The target is a nucleotidyltransferase domain-containing protein from Neptuniibacter.

Target sequence: MTNQQLAKQLGINTATLLDLQQILSTHLSSKNIVNAFGSRSRGNAKKFSDLDLCITGDSLSYTQLAKIKEELSESDIPIFVEVTQETDLSDSFKQAIKEDFINIPF

Starting binder: PSESERARIRAETRKLRVEALAARDHVKNRGPTDKAGLMILRVLKKLNVRAGSEAAFASQMKLRDGDISIEDALDELLAVVRALLQ

In silico complex, binder last:
Amino acid sequence: MTNQQLAKQLGINTATLLDLQQILSTHLSSKNIVNAFGSRSRGNAKKFSDLDLCITGDSLSYTQLAKIKEELSESDIPIFVEVTQETDLSDSFKQAIKEDFINIPF
Amino acid sequence: PSESERARIRAETRKLRVEALAARDHVKNRGPTDKAGLMILRVLKKLNVRAGSEAAFASQMKLRDGDISIEDALDELLAVVRALLQ
Repeated sequence: MTNQQLAKQLGINTATLLDLQQILSTHLSSKNIVNAFGSRSRGNAKKFSDLDLCITGDSLSYTQLAKIKEELSESDIPIFVEVTQETDLSDSFKQAIKEDFINIPF
Repeated sequence: PSESERARIRAETRKLRVEALAARDHVKNRGPTDKAGLMILRVLKKLNVRAGSEAAFASQMKLRDGDISIEDALDELLAVVRALLQ
């Protein structure tokens, strides 16, 4: 999926997607995968709804995760970006969101 | 807050006022479009994060949730900027 197609699917502009990808690449390694889930992954998001992200792969410390959240909050990204890592989720929640996963490359 | 922190907040708020006025001009010229709403959200977020404005955070949440119109969010944004620059 191209960045143009991905941005359209998530209901965000390409500049926002690029800003997100840059922040992810700064803090994550090739051993991590980031997926969007929720309404934006399904293509039916409300205009200003949150972007929900799940980080999988190598586990992040509390401090590493906090730095990602801080940089997102300080960025030009206008919507809330909610970041969760898979290892912090209950099994039932993980099952519920996996159907919606759309990969965000970085 | 210290005198230097108040000065920092005012300086940040003056920068953000430029963005707030751009959003106002967009609403005036093009109407309360989705783009205008995103401009307003961005400035409200920055006022919360950089200037510590709880009022900006409250307005951000209300606009996100559809609890206020884009025009009302703009009015609240401009009021926050005025209050921080007093």

Every structure here is computed rather than measured, as is every verdict on whether an edit strengthens, weakens or preserves binding.

## Round 1: K45N

Problem: Is the K45N variant predicted to be a weaker or stronger partner for the target than the starting design, our first template?

Solution: Much weaker, it appears. From the binder's helix 2, K45 hydrogen-bonds to the backbone of target residues L72, S73, S75 and I77, where a helix gives way to a loop. With asparagine, no reliable pose emerges. Lysine's long reach and charged tip suit a cluster of backbone carbonyls, and a short, neutral amide probably cannot stand in. The template keeps K45.

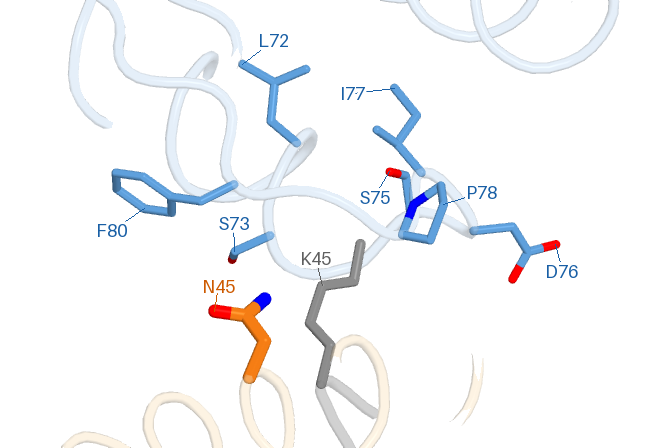
K45N near target residues L72, S73, S75 and I77, with the old side chain in gray, the new one in orange and the target's residues in blue. Only one of the repeated predictions is pictured each time, with dashes for its possible hydrogen bonds; the discussion ignores those that don't recur across predictions.

## Round 2: K46Q

Problem: Does K46Q give this binder better predicted affinity than the template has?

Solution: No, far poorer. K46, also on helix 2, rests against the target's D76 and forms a salt bridge with it. Glutamine is polar and fairly long but uncharged, so the lost charge pair is a likely reason the variant cannot be placed with confidence. K46 stays.

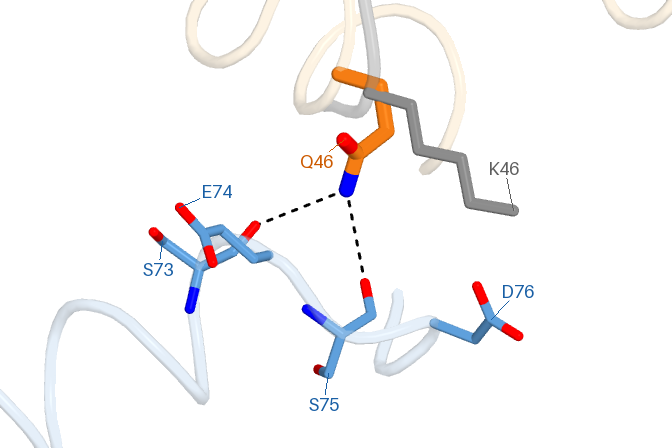
K46Q beside target residues E74, S75 and D76.

## Round 3: Q60Y

Problem: Plainly put, is Q60Y expected to help or harm binding?

Solution: It helps greatly, by prediction. Q60, on helix 3, simply lies against the target's F80. Tyrosine keeps that contact and adds a hydrogen bond to the F80 backbone. Nearby, the binder's K45 gains contact with target I79 and F80, and its V49 with F80, while its M61 and R64 lose touch with F80.

Tyrosine seems to suit this loop because it offers both a broad ring for nonpolar side chains and a hydroxyl for exposed backbone. Q60Y joins the template.

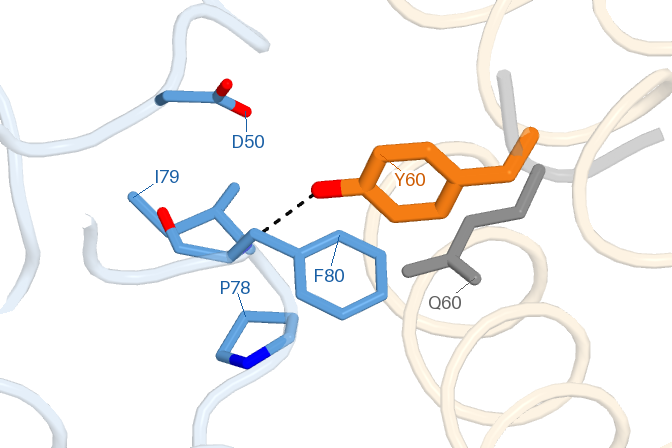
Q60Y with target residues P78, I79 and F80.

## Round 4: L38D

Problem: Is the L38D variant modelled as a poorer binder than the template?

Solution: Yes, a far poorer one. L38 on helix 2 nestles against the target's F48 and P78, and with aspartate the complex has no dependable pose. Those nonpolar rings offer a carboxylate nothing in exchange for the water it would have to shed, which plausibly explains the loss. The edit is dropped.

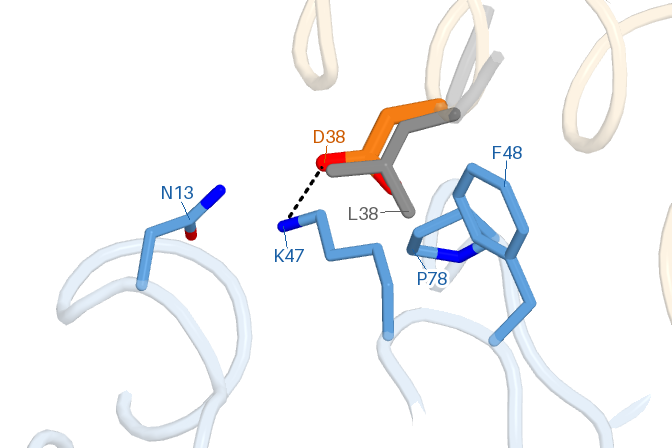
L38D near target residues F48 and P78.

## Round 5: K45E

Problem: Is the K45E variant expected to bind less well than the template?

Solution: Yes, much weaker binding is predicted. In the template, K45 bonds to the target backbone at L72, S73, S75 and I77 and touches I79 and F80. Glutamate yields no trustworthy pose. It cannot donate hydrogen bonds to carbonyl oxygens, and its charge should repel them. Together with K45N, this suggests the site wants a long, positive donor. K45 remains.

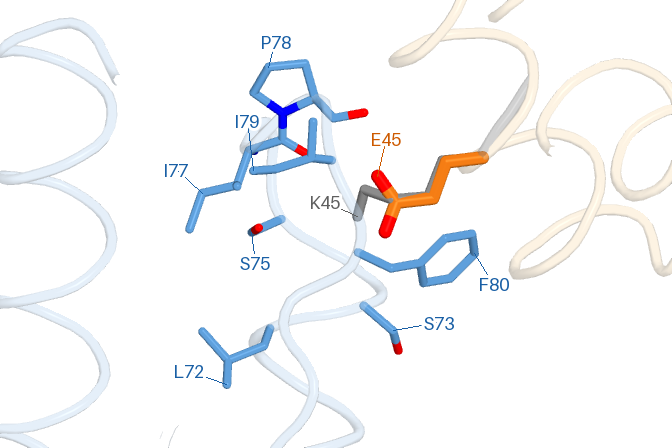
K45E, laid onto the earlier design's pose, with target residues L72, S73, S75 and I77.

## Round 6: V49A+E71D

Problem: Does V49A+E71D make a weaker or stronger predicted partner for the target?

Solution: Stronger, it appears. On helix 2, V49 touches target S73 and F80, whereas alanine touches S73 and E74. Binder position 71, on helix 4, has no lasting contact before or after. Elsewhere, the binder's R64 meets target F48, its K46 stops packing against target D76 but keeps the salt bridge, and its E19 comes close to the like-charged D76.

A smaller residue at 49 may let the helix settle more comfortably, but neither edit is tested alone. Both enter the template.

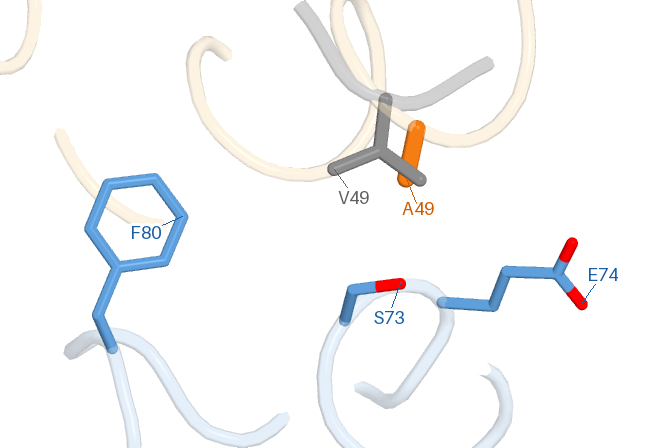
V49A with target residues S73, E74 and F80.

## Round 7: F57Y+Y60I

Problem: Does F57Y+Y60I improve on the template's computed affinity?

Solution: No, it comes out far poorer. Both positions are on helix 3. Residue 57 contacts the target's F80 as either phenylalanine or tyrosine. Isoleucine at 60 also reaches F80, but gives up Y60's contact with target I79 and its hydrogen bond to the F80 backbone. The binder's L41 picks up target P78 and I79, evidently without making up the difference. Losing Y60's ring and hydroxyl is the natural suspect, though F57Y may contribute. Neither edit is kept.

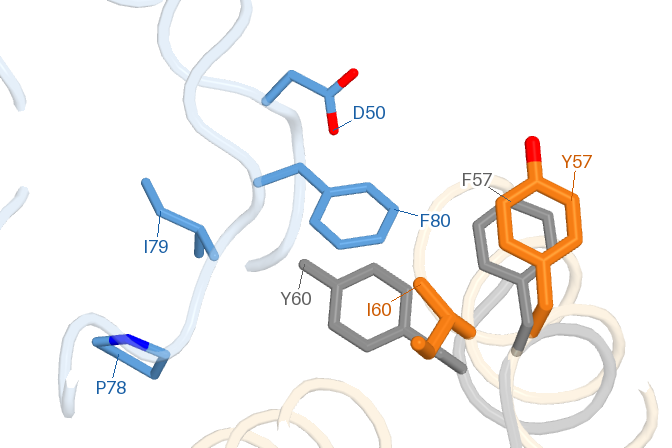
Y60I and F57Y near target residues P78, I79 and F80.

## Round 8: R42G+L63K

Problem: Is R42G+L63K expected to help or harm binding?

Solution: The prediction is serious harm. R42 on helix 2 lies along target D76 and P78 and hydrogen-bonds to the D76 backbone, while L63 on helix 3 touches target F48. The variant finds no convincing pose. Glycine removes a whole side chain and tends to loosen a helix, and lysine brings charge to a nonpolar contact. Either could be responsible, and both are discarded.

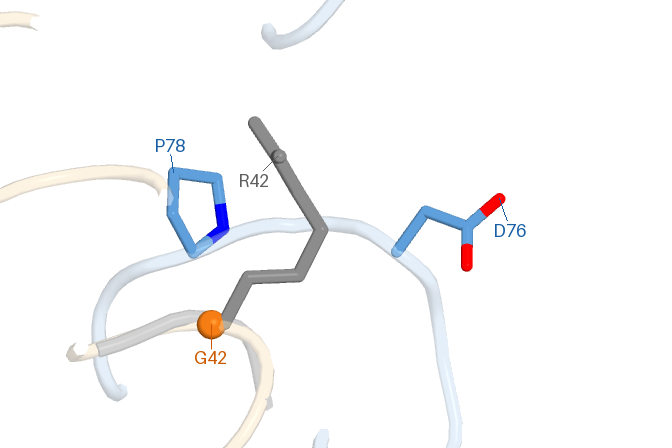
R42G, laid onto the earlier design's pose, beside target residues D76 and P78.

## Round 9: K45E+Y60H

Problem: Is the K45E+Y60H variant a poorer predicted binder than the template?

Solution: Yes, by a wide margin. The pair replaces both K45, with its bonds to the target backbone from L72 to I77, and Y60, with its hold on target I79 and F80. The variant's placement is uncertain. Since K45E alone already did as much in round 5, this says little about histidine at 60. The template stands.

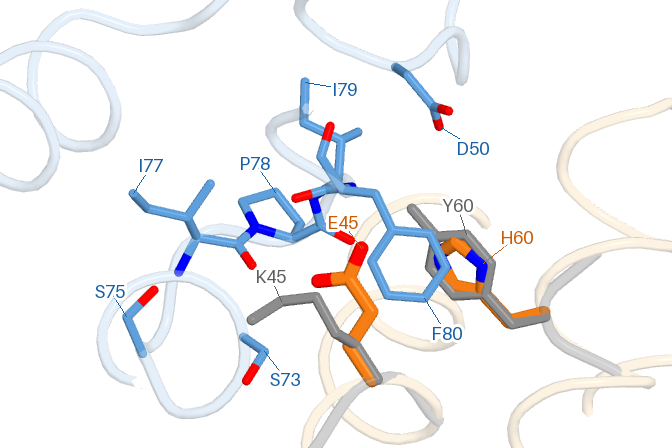
K45E and Y60H, laid onto the earlier design's pose, with target residues S73, S75, I77, I79 and F80.

## Round 10: K46A+R50Q

Problem: Is weaker binding predicted for K46A+R50Q than for the template?

Solution: Yes, far weaker binding is expected. On helix 2, K46 pairs with target D76, and R50 leans on target E74 and hydrogen-bonds to its backbone. The edits strip positive charge from a face that meets an acidic stretch of the target, and no reliable pose remains. Given K46Q, losing the lysine could be enough, so R50's share is unknown. Both original residues stay.

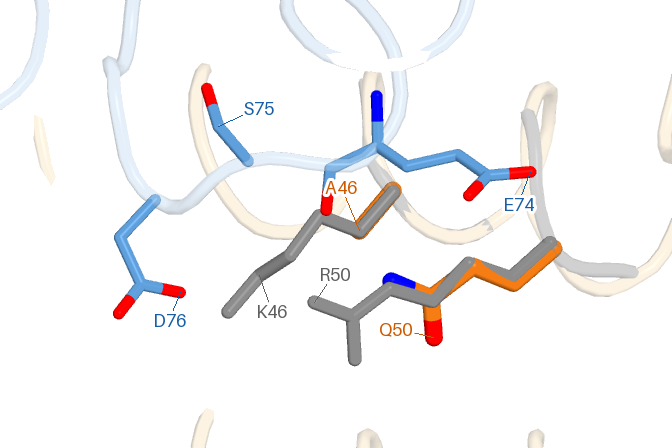
R50Q and K46A, laid onto the earlier design's pose, near target residues E74, S75 and D76.

## Round 11: L41M+K46E

Problem: In the model, is L41M+K46E a weaker or stronger partner for the target?

Solution: Much weaker, it appears. L41 on helix 2 touches target F48, and K46 supplies the salt bridge to target D76. The variant cannot be positioned with confidence. Methionine is a fairly mild swap for leucine, whereas glutamate turns attraction to D76 into repulsion. K46E is thus the likelier cause, though the pair does not separate them. Neither goes forward.

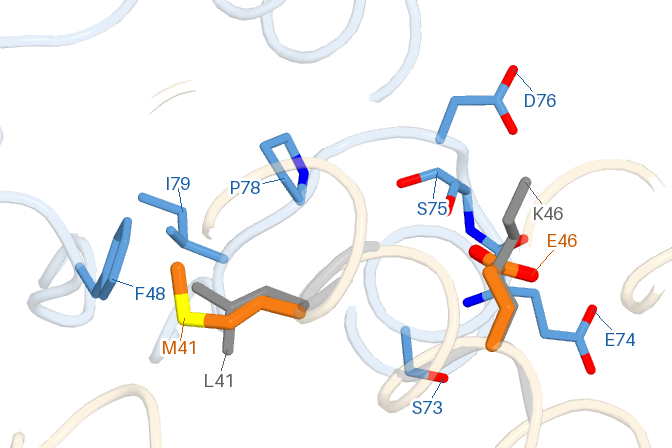
L41M and K46E, laid onto the earlier design's pose, with target residues F48 and D76.

## Round 12: R42E

Problem: Does R42E give better predicted affinity than the template has?

Solution: No, far poorer predicted affinity. R42 covers target D76 and P78 and hydrogen-bonds to the D76 backbone, and with glutamate there is no credible pose. This single edit shows that the position matters in its own right. Glutamate is shorter, lacks arginine's donor groups and puts negative charge beside an aspartate, all of which could hurt. R42 is retained.

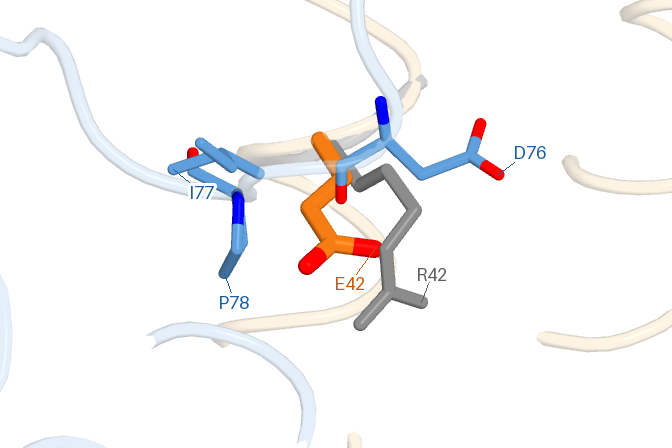
R42E, laid onto the earlier design's pose, beside target residues D76, I77 and P78.

## Round 13: K46R+F57P

Problem: Is K46R+F57P predicted to help binding or harm it?

Solution: It harms the predicted binding badly. K46's salt bridge to target D76 and F57's contact with target F80 both vanish, and neither new residue keeps a steady contact. The binder shifts: its L38 leaves target F48 for I79 and F80, its L41 meets F80, and its D34 stops packing against target K47. Proline may distort helix 3, although the arginine cannot be cleared of blame. Both edits are set aside.

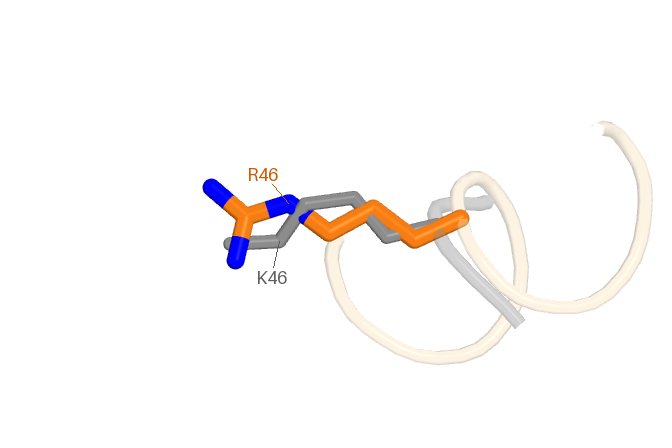
K46R, with the old binder laid onto the new pose and no target residue close enough to be drawn.

## Round 14: K15A+K35E

Problem: Is the K15A+K35E variant computed to be a poorer binder than the template?

Solution: No, it is predicted to be a far better one. Neither position 15 on helix 1 nor position 35 on helix 2 makes steady contact with the target, before or after. The binder's K45 gains packing against target S73, while its K45 and F57 lose contact with target F80 and its R64 with F48.

These small shifts do not explain the gain. Alanine's liking for helices or the lower net positive charge might matter, but that is speculation, and neither edit can be credited alone. Both join the template.

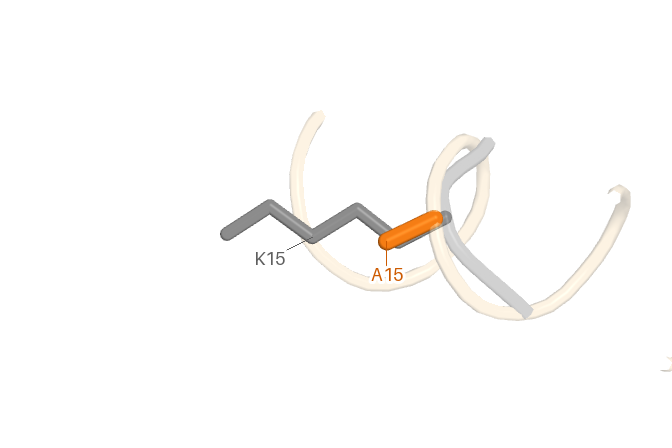
K15A, with no target residue close enough to be drawn.

## Round 15: K46R+R50Y

Problem: Is K46R+R50Y predicted to bind less well than the template?

Solution: Yes, much weaker binding is expected. Arginine at 46 keeps the salt bridge to target D76 and trades lysine's contact with S75 for a hydrogen bond to the E74 backbone. Tyrosine at 50 preserves R50's bond to that backbone and also rests on E74. The binder's K45 loses its packing against target S73.

The contacts look respectable and do not readily account for so large a drop. The missing charge at 50 or the bulkier tip at 46 may be involved. The template is unchanged.

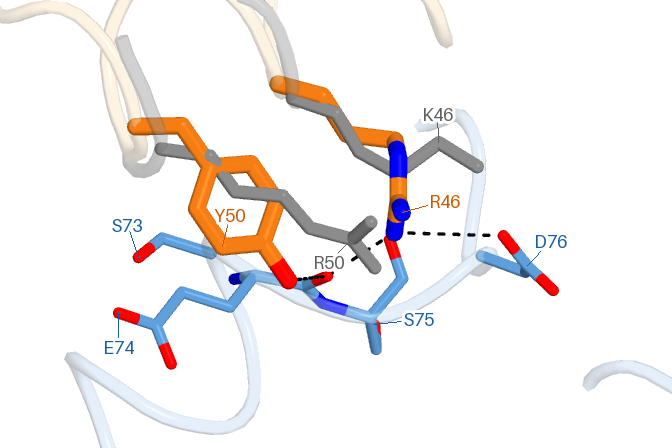
K46R and R50Y with target residues E74, S75 and D76.

## Round 16: L41F+Y60H

Problem: Is L41F+Y60H a weaker or stronger partner for the target, as modelled?

Solution: Much weaker, it appears. Phenylalanine at 41 extends leucine's contact with target F48 to P78 and I79. Meanwhile Y60, which in this template hydrogen-bonds to the backbone of target P78 and F80 and touches I79 and F80, gives way to a histidine that only touches F80. The binder's F57 and R64 regain F80, but its K45 and K46 stop packing against target S73 and S75.

Histidine may be too short to reach the backbone, or phenylalanine may crowd the interface. Neither is adopted.

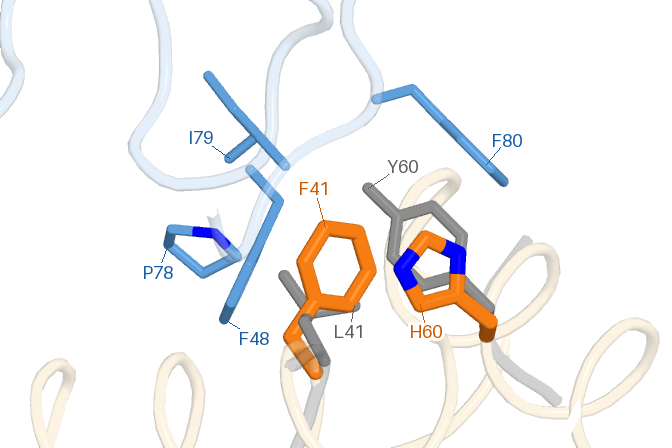
Y60H and L41F with target residues F48, P78, I79 and F80.

## Round 17: R42Q+A49L

Problem: Does R42Q+A49L raise the predicted affinity above the template's?

Solution: No, it falls a long way. R42 lies against target D76 and P78, and A49 against target S73 and E74. With both changed, no dependable pose is found. Glutamine removes positive charge beside D76, while leucine adds bulk where a small residue may fit best. The effects cannot be told apart, and both edits are dropped.

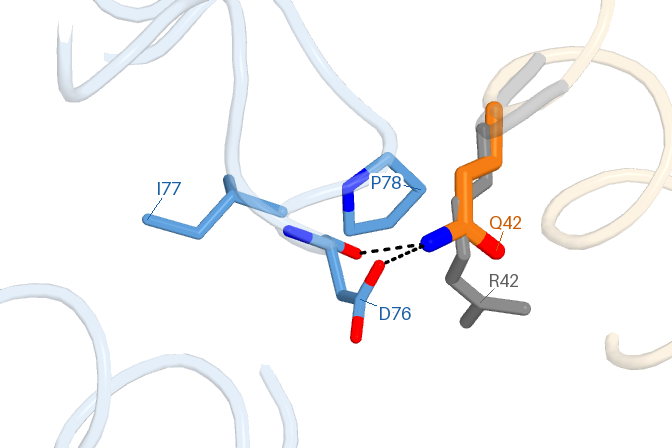
R42Q near target residues D76, I77 and P78.

## Round 18: L38Q+R42F

Problem: Put simply, is L38Q+R42F expected to help or harm binding?

Solution: Severe harm is predicted. L38 touches target F48 and P78, R42 touches target D76 and P78, and the variant leaves the pose unresolved. Each swap looks mismatched, with a polar amide facing nonpolar rings and an uncharged ring facing an aspartate. That agrees with L38D and R42E, without showing which matters more here. The template keeps L38 and R42.

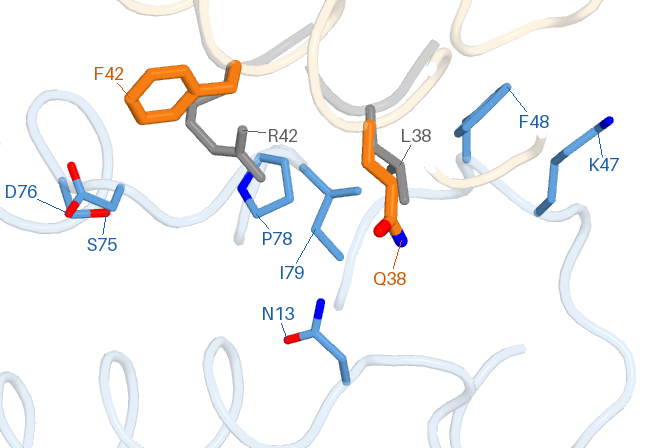
L38Q and R42F with target residues F48, D76 and P78.

## Round 19: L41A

Problem: Is the L41A variant predicted to be a poorer binder than the template?

Solution: Yes, a far poorer one. L41 sits against target F48, but alanine loses that contact and only grazes P78. The binder's R64 picks up F48, and its K45 stops packing against target S73. Trimming the leucine probably leaves a gap in the nonpolar packing. L41 stays.

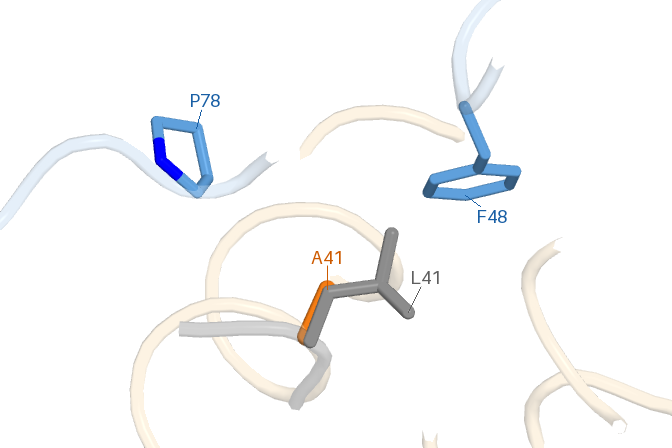
L41A with target residues F48 and P78.

## The final design

The best design is the template from round 14, which carries K15A+K35E+V49A+Q60Y+E71D. It is predicted to bind far better than the start, and its modelled interface is confident.

Final sequence: PSESERARIRAETRALRVEALAARDHVKNRGPTDEAGLMILRVLKKLNARAGSEAAFASYMKLRDGDISIDDALDELLAVVRALLQ

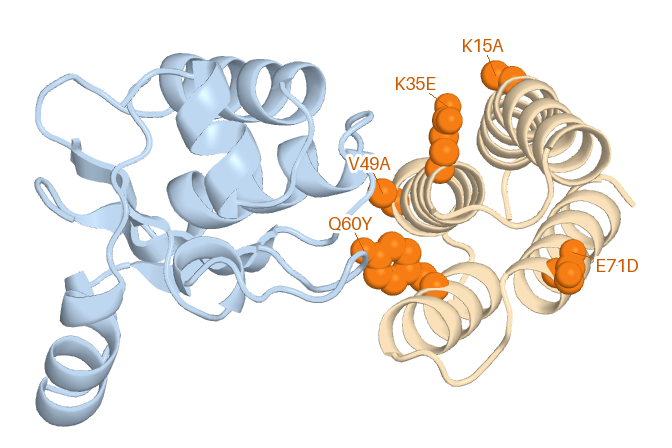
The whole final complex, with the target in pale blue, the binder in pale orange and the side chains that differ from the start as orange spheres.

## What this target wants

The predictions favor a positive face on helix 2 against the target's stretch from L72 to I77. The binder's K45 supplies a long, charged donor for the backbone, K46 pairs with target D76, and R42 lies over D76 and P78. Single edits at each position are very costly. R50, bonded to the target's E74 backbone, looks worth keeping too, although it is only changed in pairs.

Beside that face, the predictions favor leucine at binder positions 38 and 41, against target F48 and, for L38, P78. On helix 3 they favor tyrosine at 60, which combines packing on target I79 and F80 with backbone hydrogen bonds and is the only gain traced to a single edit. The evidence for a small residue at 49 and for L63 against target F48 comes only from paired edits. The salt bridges from binder D34 to target K47 and binder R64 to target D50 are present in the final design but untested.

The predictions argue against acidic residues at 38, 42 and 45, against neutralizing K45 or K46, against shrinking L41 and, less certainly, against proline in helix 3. They favor positive charge in specific places rather than everywhere, since removing K15 and K35 together, neither in steady contact with the target, brings a large predicted gain.